Nanobody variants against a cyanobacterial transposase helix-turn-helix protein

The target was the Transposase Helix-turn-helix domain-containing protein from Cyanophyceae.

Target sequence: MTSPLERIESHPQEAKRLIGIRYEDFISLVMLAEQRHIEKQAEIEKNKIRLIAPGGGRSAEMTVKQGICLCLVYLRQKPTFEILGLLFSVSRNKANKTFNYWVEILP

Starting nanobody, numbered sequentially and not by an antibody scheme: EVQLLESGGGEVQPGGSLRLSCAASGQIVLILEWSWYRQAPGKQREWVSTIYLNGKTKYAESVKGRFTISRDNAKNTLYLQMSSLRAEDTAVYYCATRAIVRIGGPVGIQDYWGQGTLVTVKP

Every structure and outcome below came from computational prediction, and none was measured in an experiment.

1. Leu30Phe ranked far worse than the starting design. Leu30, in the binder's CDR1, had only grazed target Leu72 and Leu106, and with phenylalanine there the binder could not be placed with confidence. The larger, rigid ring may not have fitted, although such light contacts did little to explain so large a loss.

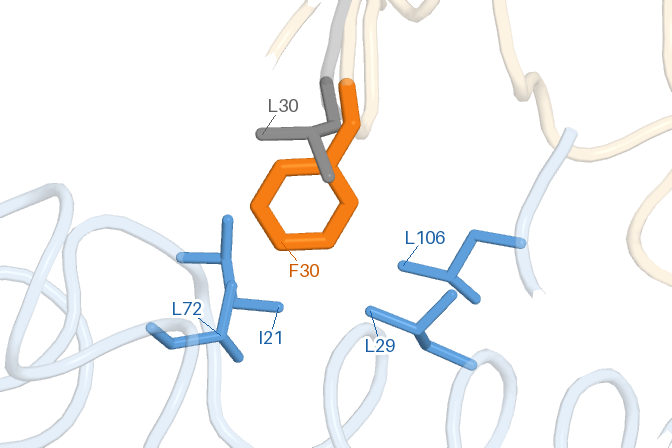
Leu30Phe laid onto the earlier pose, with the old side chain in gray, the new one in orange, and target Ile21, Leu29, Leu72 and Leu106 in blue. Only one of the repeated predictions is pictured each time, with dashes for its possible hydrogen bonds; the description keeps to bonds found in a majority of the models.

2. Ile109Tyr scored far above the starting design and became the incumbent. In CDR3, Ile109 had rested against target Leu32. Tyrosine kept that contact, reached target Leu106 and formed a hydrogen bond to its backbone. Elsewhere, binder Val29 shifted from target Ile21 to target Leu29. The gain probably came from pairing a ring broad enough to span the leucines with a hydroxyl able to engage the main chain.

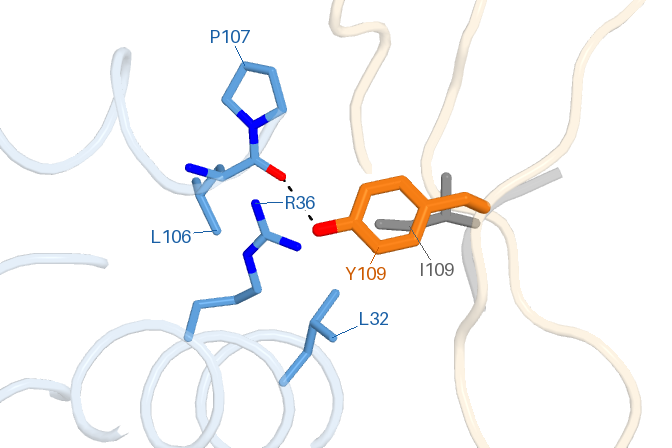
Ile109Tyr with target Leu32, Arg36, Leu106 and Pro107.

3. Asn54Ser left computed binding about the same and was not kept. Asparagine and serine at this CDR2 position both lay against target Val103, so the shorter polar side chain appeared to serve equally well.

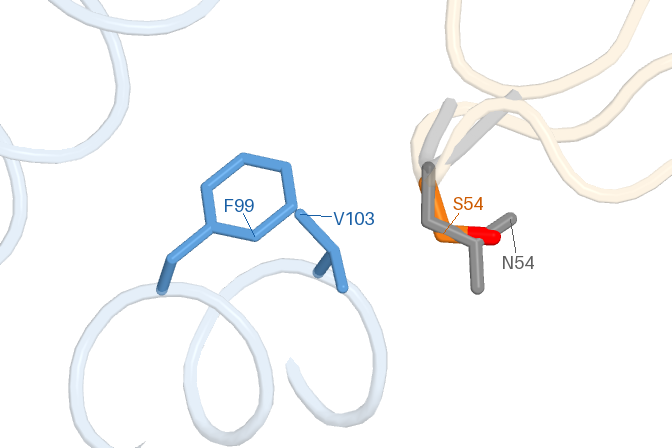
Asn54Ser beside target Phe99 and Val103.

4. Leu30Ile + Arg102Tyr sent computed binding sharply down, and the binder adopted a different pose. In the incumbent, CDR3 Arg102 formed a salt bridge with target Asp25 and hydrogen bonds to target Ser28 and the backbone of Glu24, despite lying near the like charge of target Arg22. Tyr102 instead met target Leu75 and hydrogen bonded to the backbone of target Pro107. Binder residue 30 went from brushing target Leu72, Leu75 and Leu106 to packing against target Leu29, Leu106 and Pro107. Losing the arginine's polar contacts may have released the original pose, but neither change was tested alone.

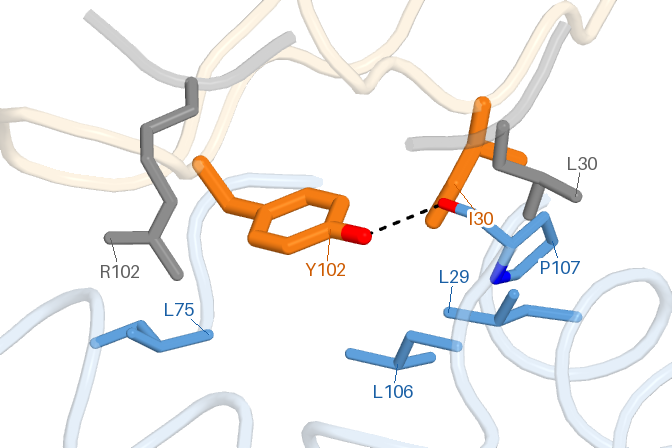
Leu30Ile + Arg102Tyr, with the old binder laid onto the new pose, near target Leu29, Leu75, Leu106 and Pro107.

5. Ile100Asp + Gly105Tyr scored far below the incumbent and gave no reliable pose. Both positions were in CDR3, where Ile100 had covered target Leu29 and Leu32 and Gly105 had just reached target Ser28. Burying a carboxylate against leucines is costly, and replacing glycine can restrict the shape of a loop. Either could have contributed.

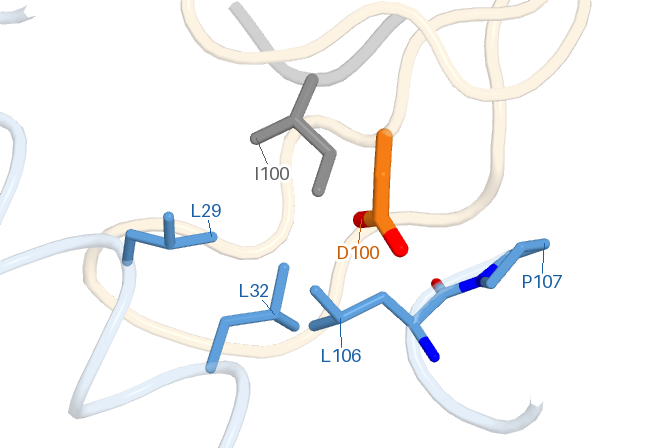
Ile100Asp laid onto the earlier pose, with target Leu29, Leu32, Leu106 and Pro107.

6. Ile28Trp + Val107Lys ranked far worse, and the model could not settle on a placement. Binder Ile28, in CDR1, had made no consistent target contact, whereas Val107, in CDR3, had sat against target Ser28 and Leu32. A charge on that partly nonpolar surface was a plausible cause, though the bulky tryptophan could also have disturbed CDR1.

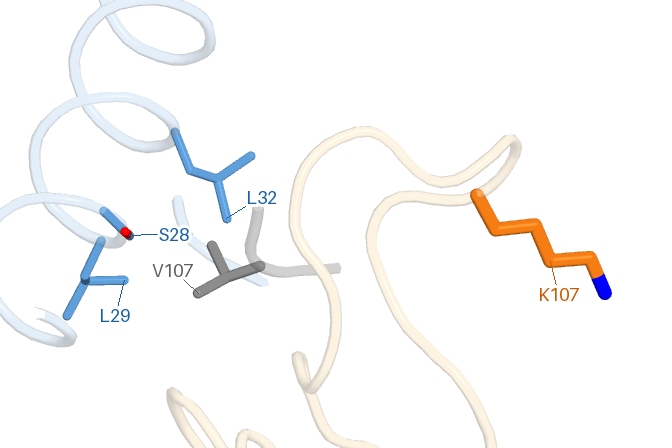
Val107Lys superimposed on the earlier pose, with target Ser28, Leu29 and Leu32.

7. With Leu32Ile, computed binding went down. The binder's Leu32, in CDR1, had leaned on target Pro107, and isoleucine touched both Pro107 and target Leu106. The contacts therefore did not explain the loss. Branching closer to the backbone may have suited the loop less well.

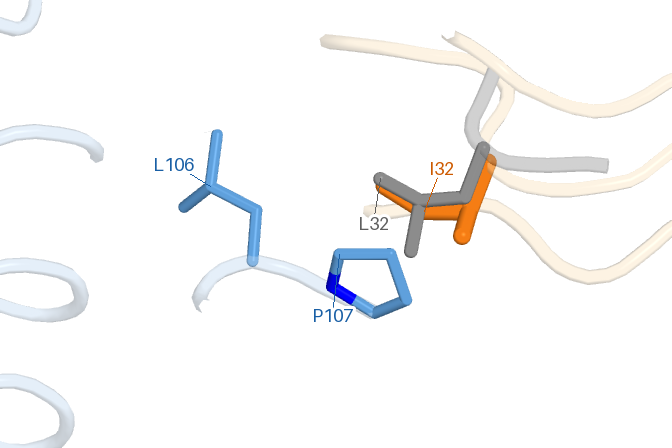
Binder Leu32Ile next to target Leu106 and Pro107.

8. Val107Asp fell far below the incumbent. Valine's packing against target Ser28 and Leu32 gave way to a complex with no dependable pose. Aspartate is close to valine in size, which suggested that the difficulty lay in stripping water from a charged group, perhaps compounded by the acidic Glu24 and Asp25 on the same target helix.

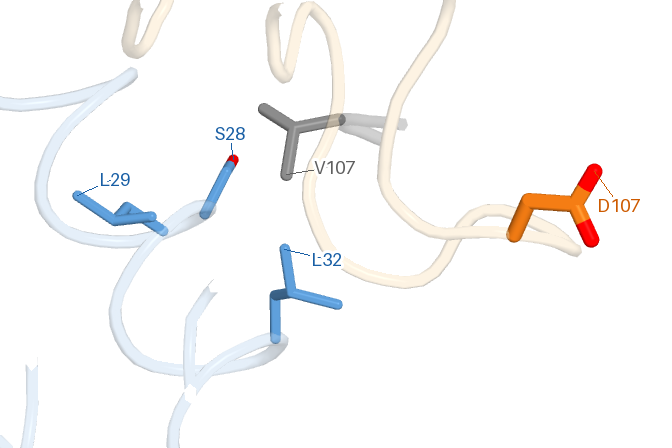
Val107Asp laid onto the earlier pose, with target Ser28, Leu29 and Leu32.

9. With Glu33Tyr + Val107Leu, computed binding went up, and both changes joined Tyr109 in the new incumbent. Leu107 kept valine's contact with target Ser28 and exchanged target Leu32 for Leu29. Binder position 33, in CDR1, had no lasting target contact as either glutamate or tyrosine. The longer aliphatic side chain at 107 may have fitted the helix better, but an indirect effect of removing the charge at 33 could not be excluded.

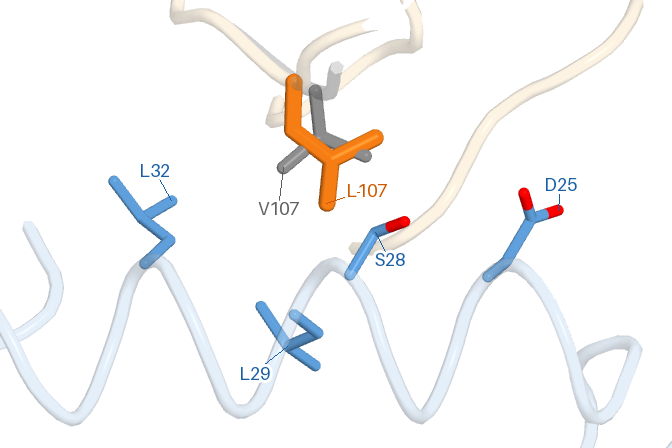
Val107Leu with target Asp25, Ser28, Leu29 and Leu32.

10. Arg102Lys ranked worse than the incumbent. Arginine had supplied a salt bridge to target Asp25 and a hydrogen bond to target Ser28, while lysine only skimmed Asp25. Positive charge alone seemed insufficient, probably because arginine's longer reach and flat guanidinium group let it engage several partners at once.

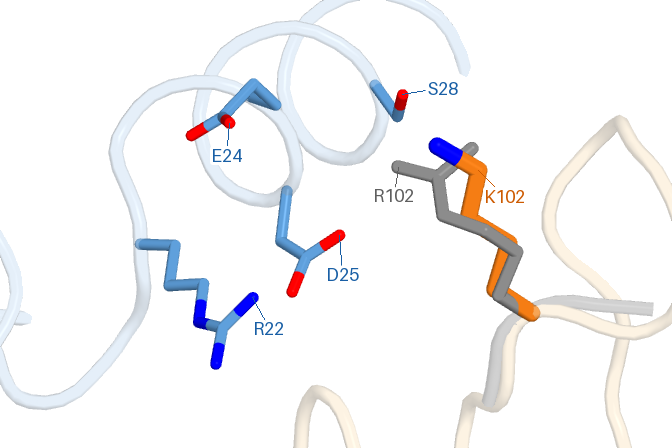
Arg102Lys among target Arg22, Glu24, Asp25 and Ser28.

11. Asn54Ser, now made on the updated incumbent, scored about level with it and was not carried forward. Asparagine had touched target Phe99 and Val103, and serine kept only Val103. Binder Val29 moved from target Leu29 to Ile21, and binder Arg102 gained packing against target Glu24 and a hydrogen bond to its backbone. These shifts either balanced out or mattered little.

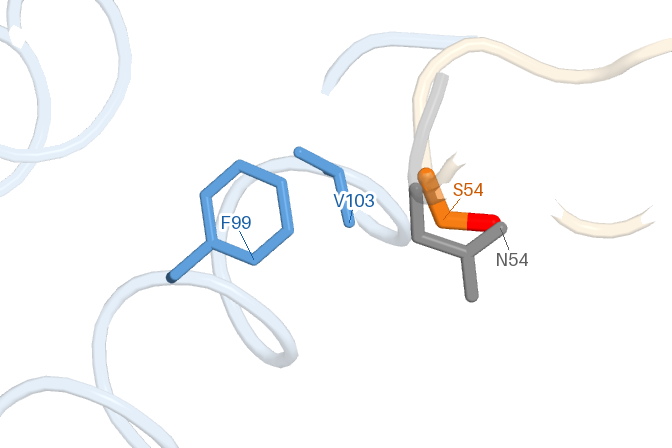
Asn54Ser with target Phe99 and Val103.

12. Asn54Val drove computed binding steeply down. Valine touched target Phe99 and Val103 just as asparagine had, so the local contacts did not account for the drop. Farther away, binder Val29 traded target Leu29 for Ile21, binder Ile100 lost target Leu29, and binder Tyr109 lost target Pro107. Since serine had been tolerated, one possibility was that the CDR2 turn accepted small polar residues but was strained by a beta-branched one, altering how the binder sat.

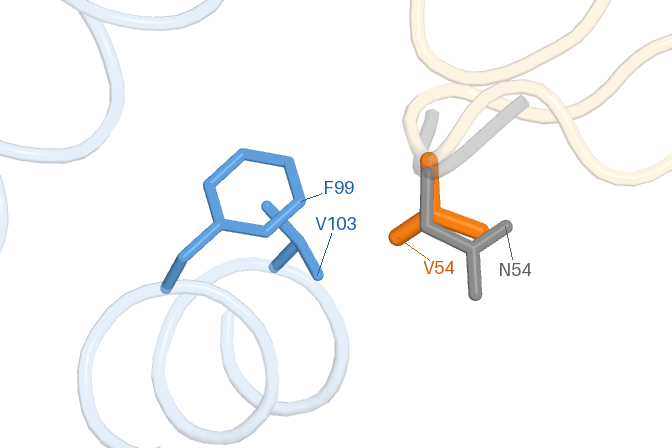
Asn54Val beside target Phe99 and Val103.

13. Leu32Trp ranked far worse, with no trustworthy pose. The binder's leucine had fitted against target Leu106 and Pro107 at the end of a helix, where an indole was probably too large. Taken with the isoleucine mutant, this suggested that the position was sensitive to both size and shape.

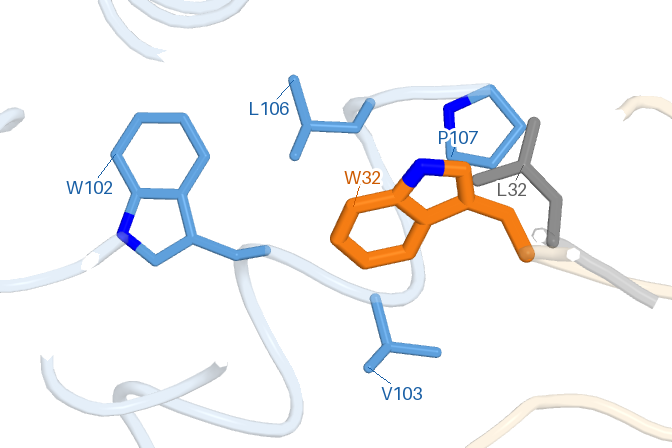
Binder Leu32Trp with target Trp102, Val103, Leu106 and Pro107.

14. Trp34Ser scored above the incumbent and replaced it, with Tyr33, Leu107 and Tyr109 retained. Neither tryptophan nor serine at this CDR1 position made a persistent target contact, so the contacts offered no explanation. Removing a large side chain might have let the neighboring loops settle differently.

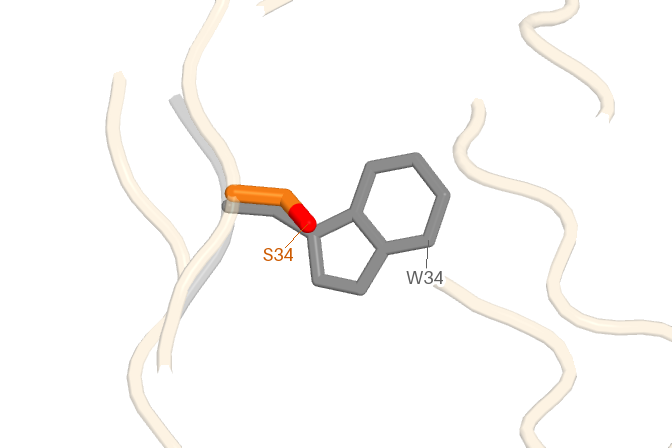
Trp34Ser, with no target residue near enough to be drawn.

15. With Val29Arg, computed binding went far down and the pose became uncertain. Binder Val29, in CDR1, had lain against target Asp25 and Leu29. Arginine can pair with aspartate, but Asp25 already had binder Arg102 as a partner, and a long charged side chain probably fitted poorly beside the target leucine.

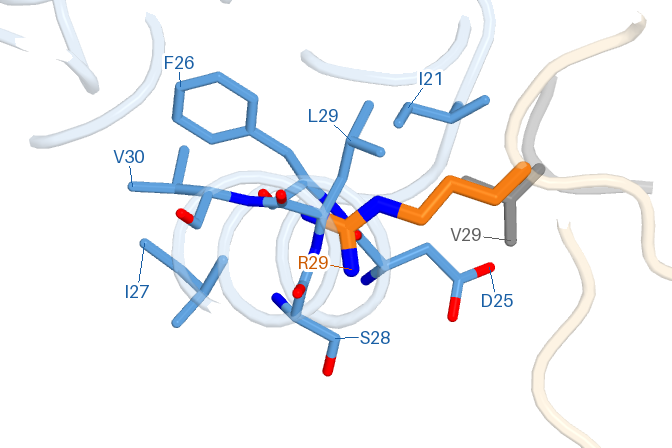
Val29Arg laid onto the earlier pose, with target residues including Ile21, Asp25, Ser28 and Leu29.

16. Val29Leu scored below the incumbent. The new leucine kept the contact with target Asp25 but touched target Ile21 in place of target Leu29. Binder Ile100 also came away from target Leu29, while binder Asn54 gained a hydrogen bond to target Asn100. The extra bulk may have loosened the packing around that target leucine by more than the hydrogen bond could repay.

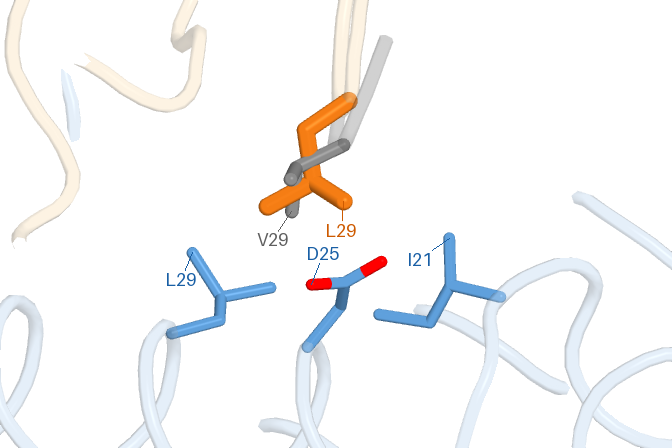
Binder Val29Leu with target Ile21, Asp25 and Leu29.

17. Leu107Thr ranked far worse, and the incumbent stood. Leucine had packed against target Ser28 and Leu29, whereas the threonine mutant could not be positioned reliably. Threonine resembles the tolerated valine in shape but has a hydroxyl in place of a methyl group. Together with the aspartate and lysine mutants, this pointed to a need for a nonpolar side chain.

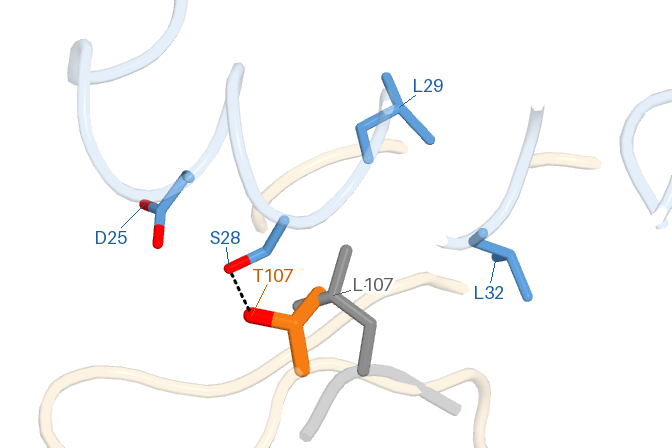
Leu107Thr superimposed on the earlier pose, with target Asp25, Ser28, Leu29 and Leu32.

The best design overall was mutant 14, carrying Glu33Tyr + Trp34Ser + Val107Leu + Ile109Tyr. It ranked far better than the starting design, and its interface was predicted with confidence.

Final sequence: EVQLLESGGGEVQPGGSLRLSCAASGQIVLILYSSWYRQAPGKQREWVSTIYLNGKTKYAESVKGRFTISRDNAKNTLYLQMSSLRAEDTAVYYCATRAIVRIGGPLGYQDYWGQGTLVTVKP

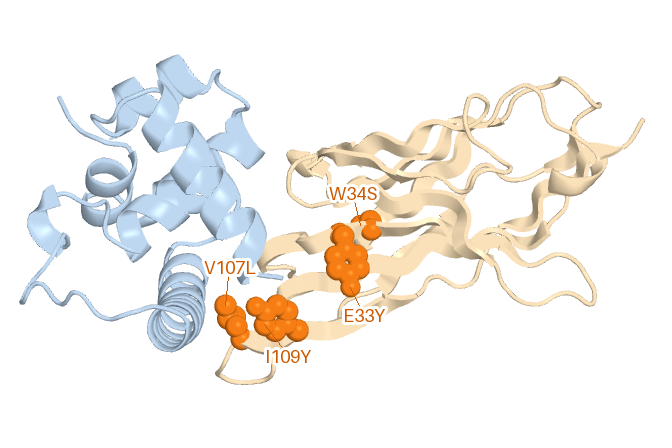
The whole final complex, with the target in pale blue, the binder in pale orange, and side chains that differ from the start as orange spheres.

The predictions favored a binder that covered the target's nonpolar helical surface with closely fitted hydrophobic side chains. In CDR3, that meant Ile100 on target Leu29 and Leu32, and an aliphatic residue at 107, finally leucine, on target Ser28 and Leu29. Binder Tyr109, the largest gain from a single change, spanned target Leu32, Leu106 and Pro107 and hydrogen bonded to the Leu106 backbone. In CDR1, the preferred residues were a compact valine at 29, against target Asp25 and Leu29, and leucine at 32, against target Leu106 and Pro107.

At the polar part of the site, the predictions favored arginine over lysine at binder 102, with a salt bridge to target Asp25 and hydrogen bonds to target Ser28 and the Glu24 backbone. Asparagine or serine served at binder 54, beside target Val103. Binder Leu53 lay on target Leu75 and Val103, and framework Asn73 hydrogen bonded to the Leu75 backbone, but neither was varied. Serine was preferred to tryptophan at binder 34 for reasons the contacts did not reveal, and Tyr33 was never assessed apart from Leu107.

The changes to avoid, according to the predictions, were polar or charged residues at binder 107, larger or charged ones at 29, aromatic bulk at 30 or 32, and beta-branching at 32 or 54. Aspartate at 100 and tyrosine at 102 also looked unfavorable, although each was seen only alongside another change.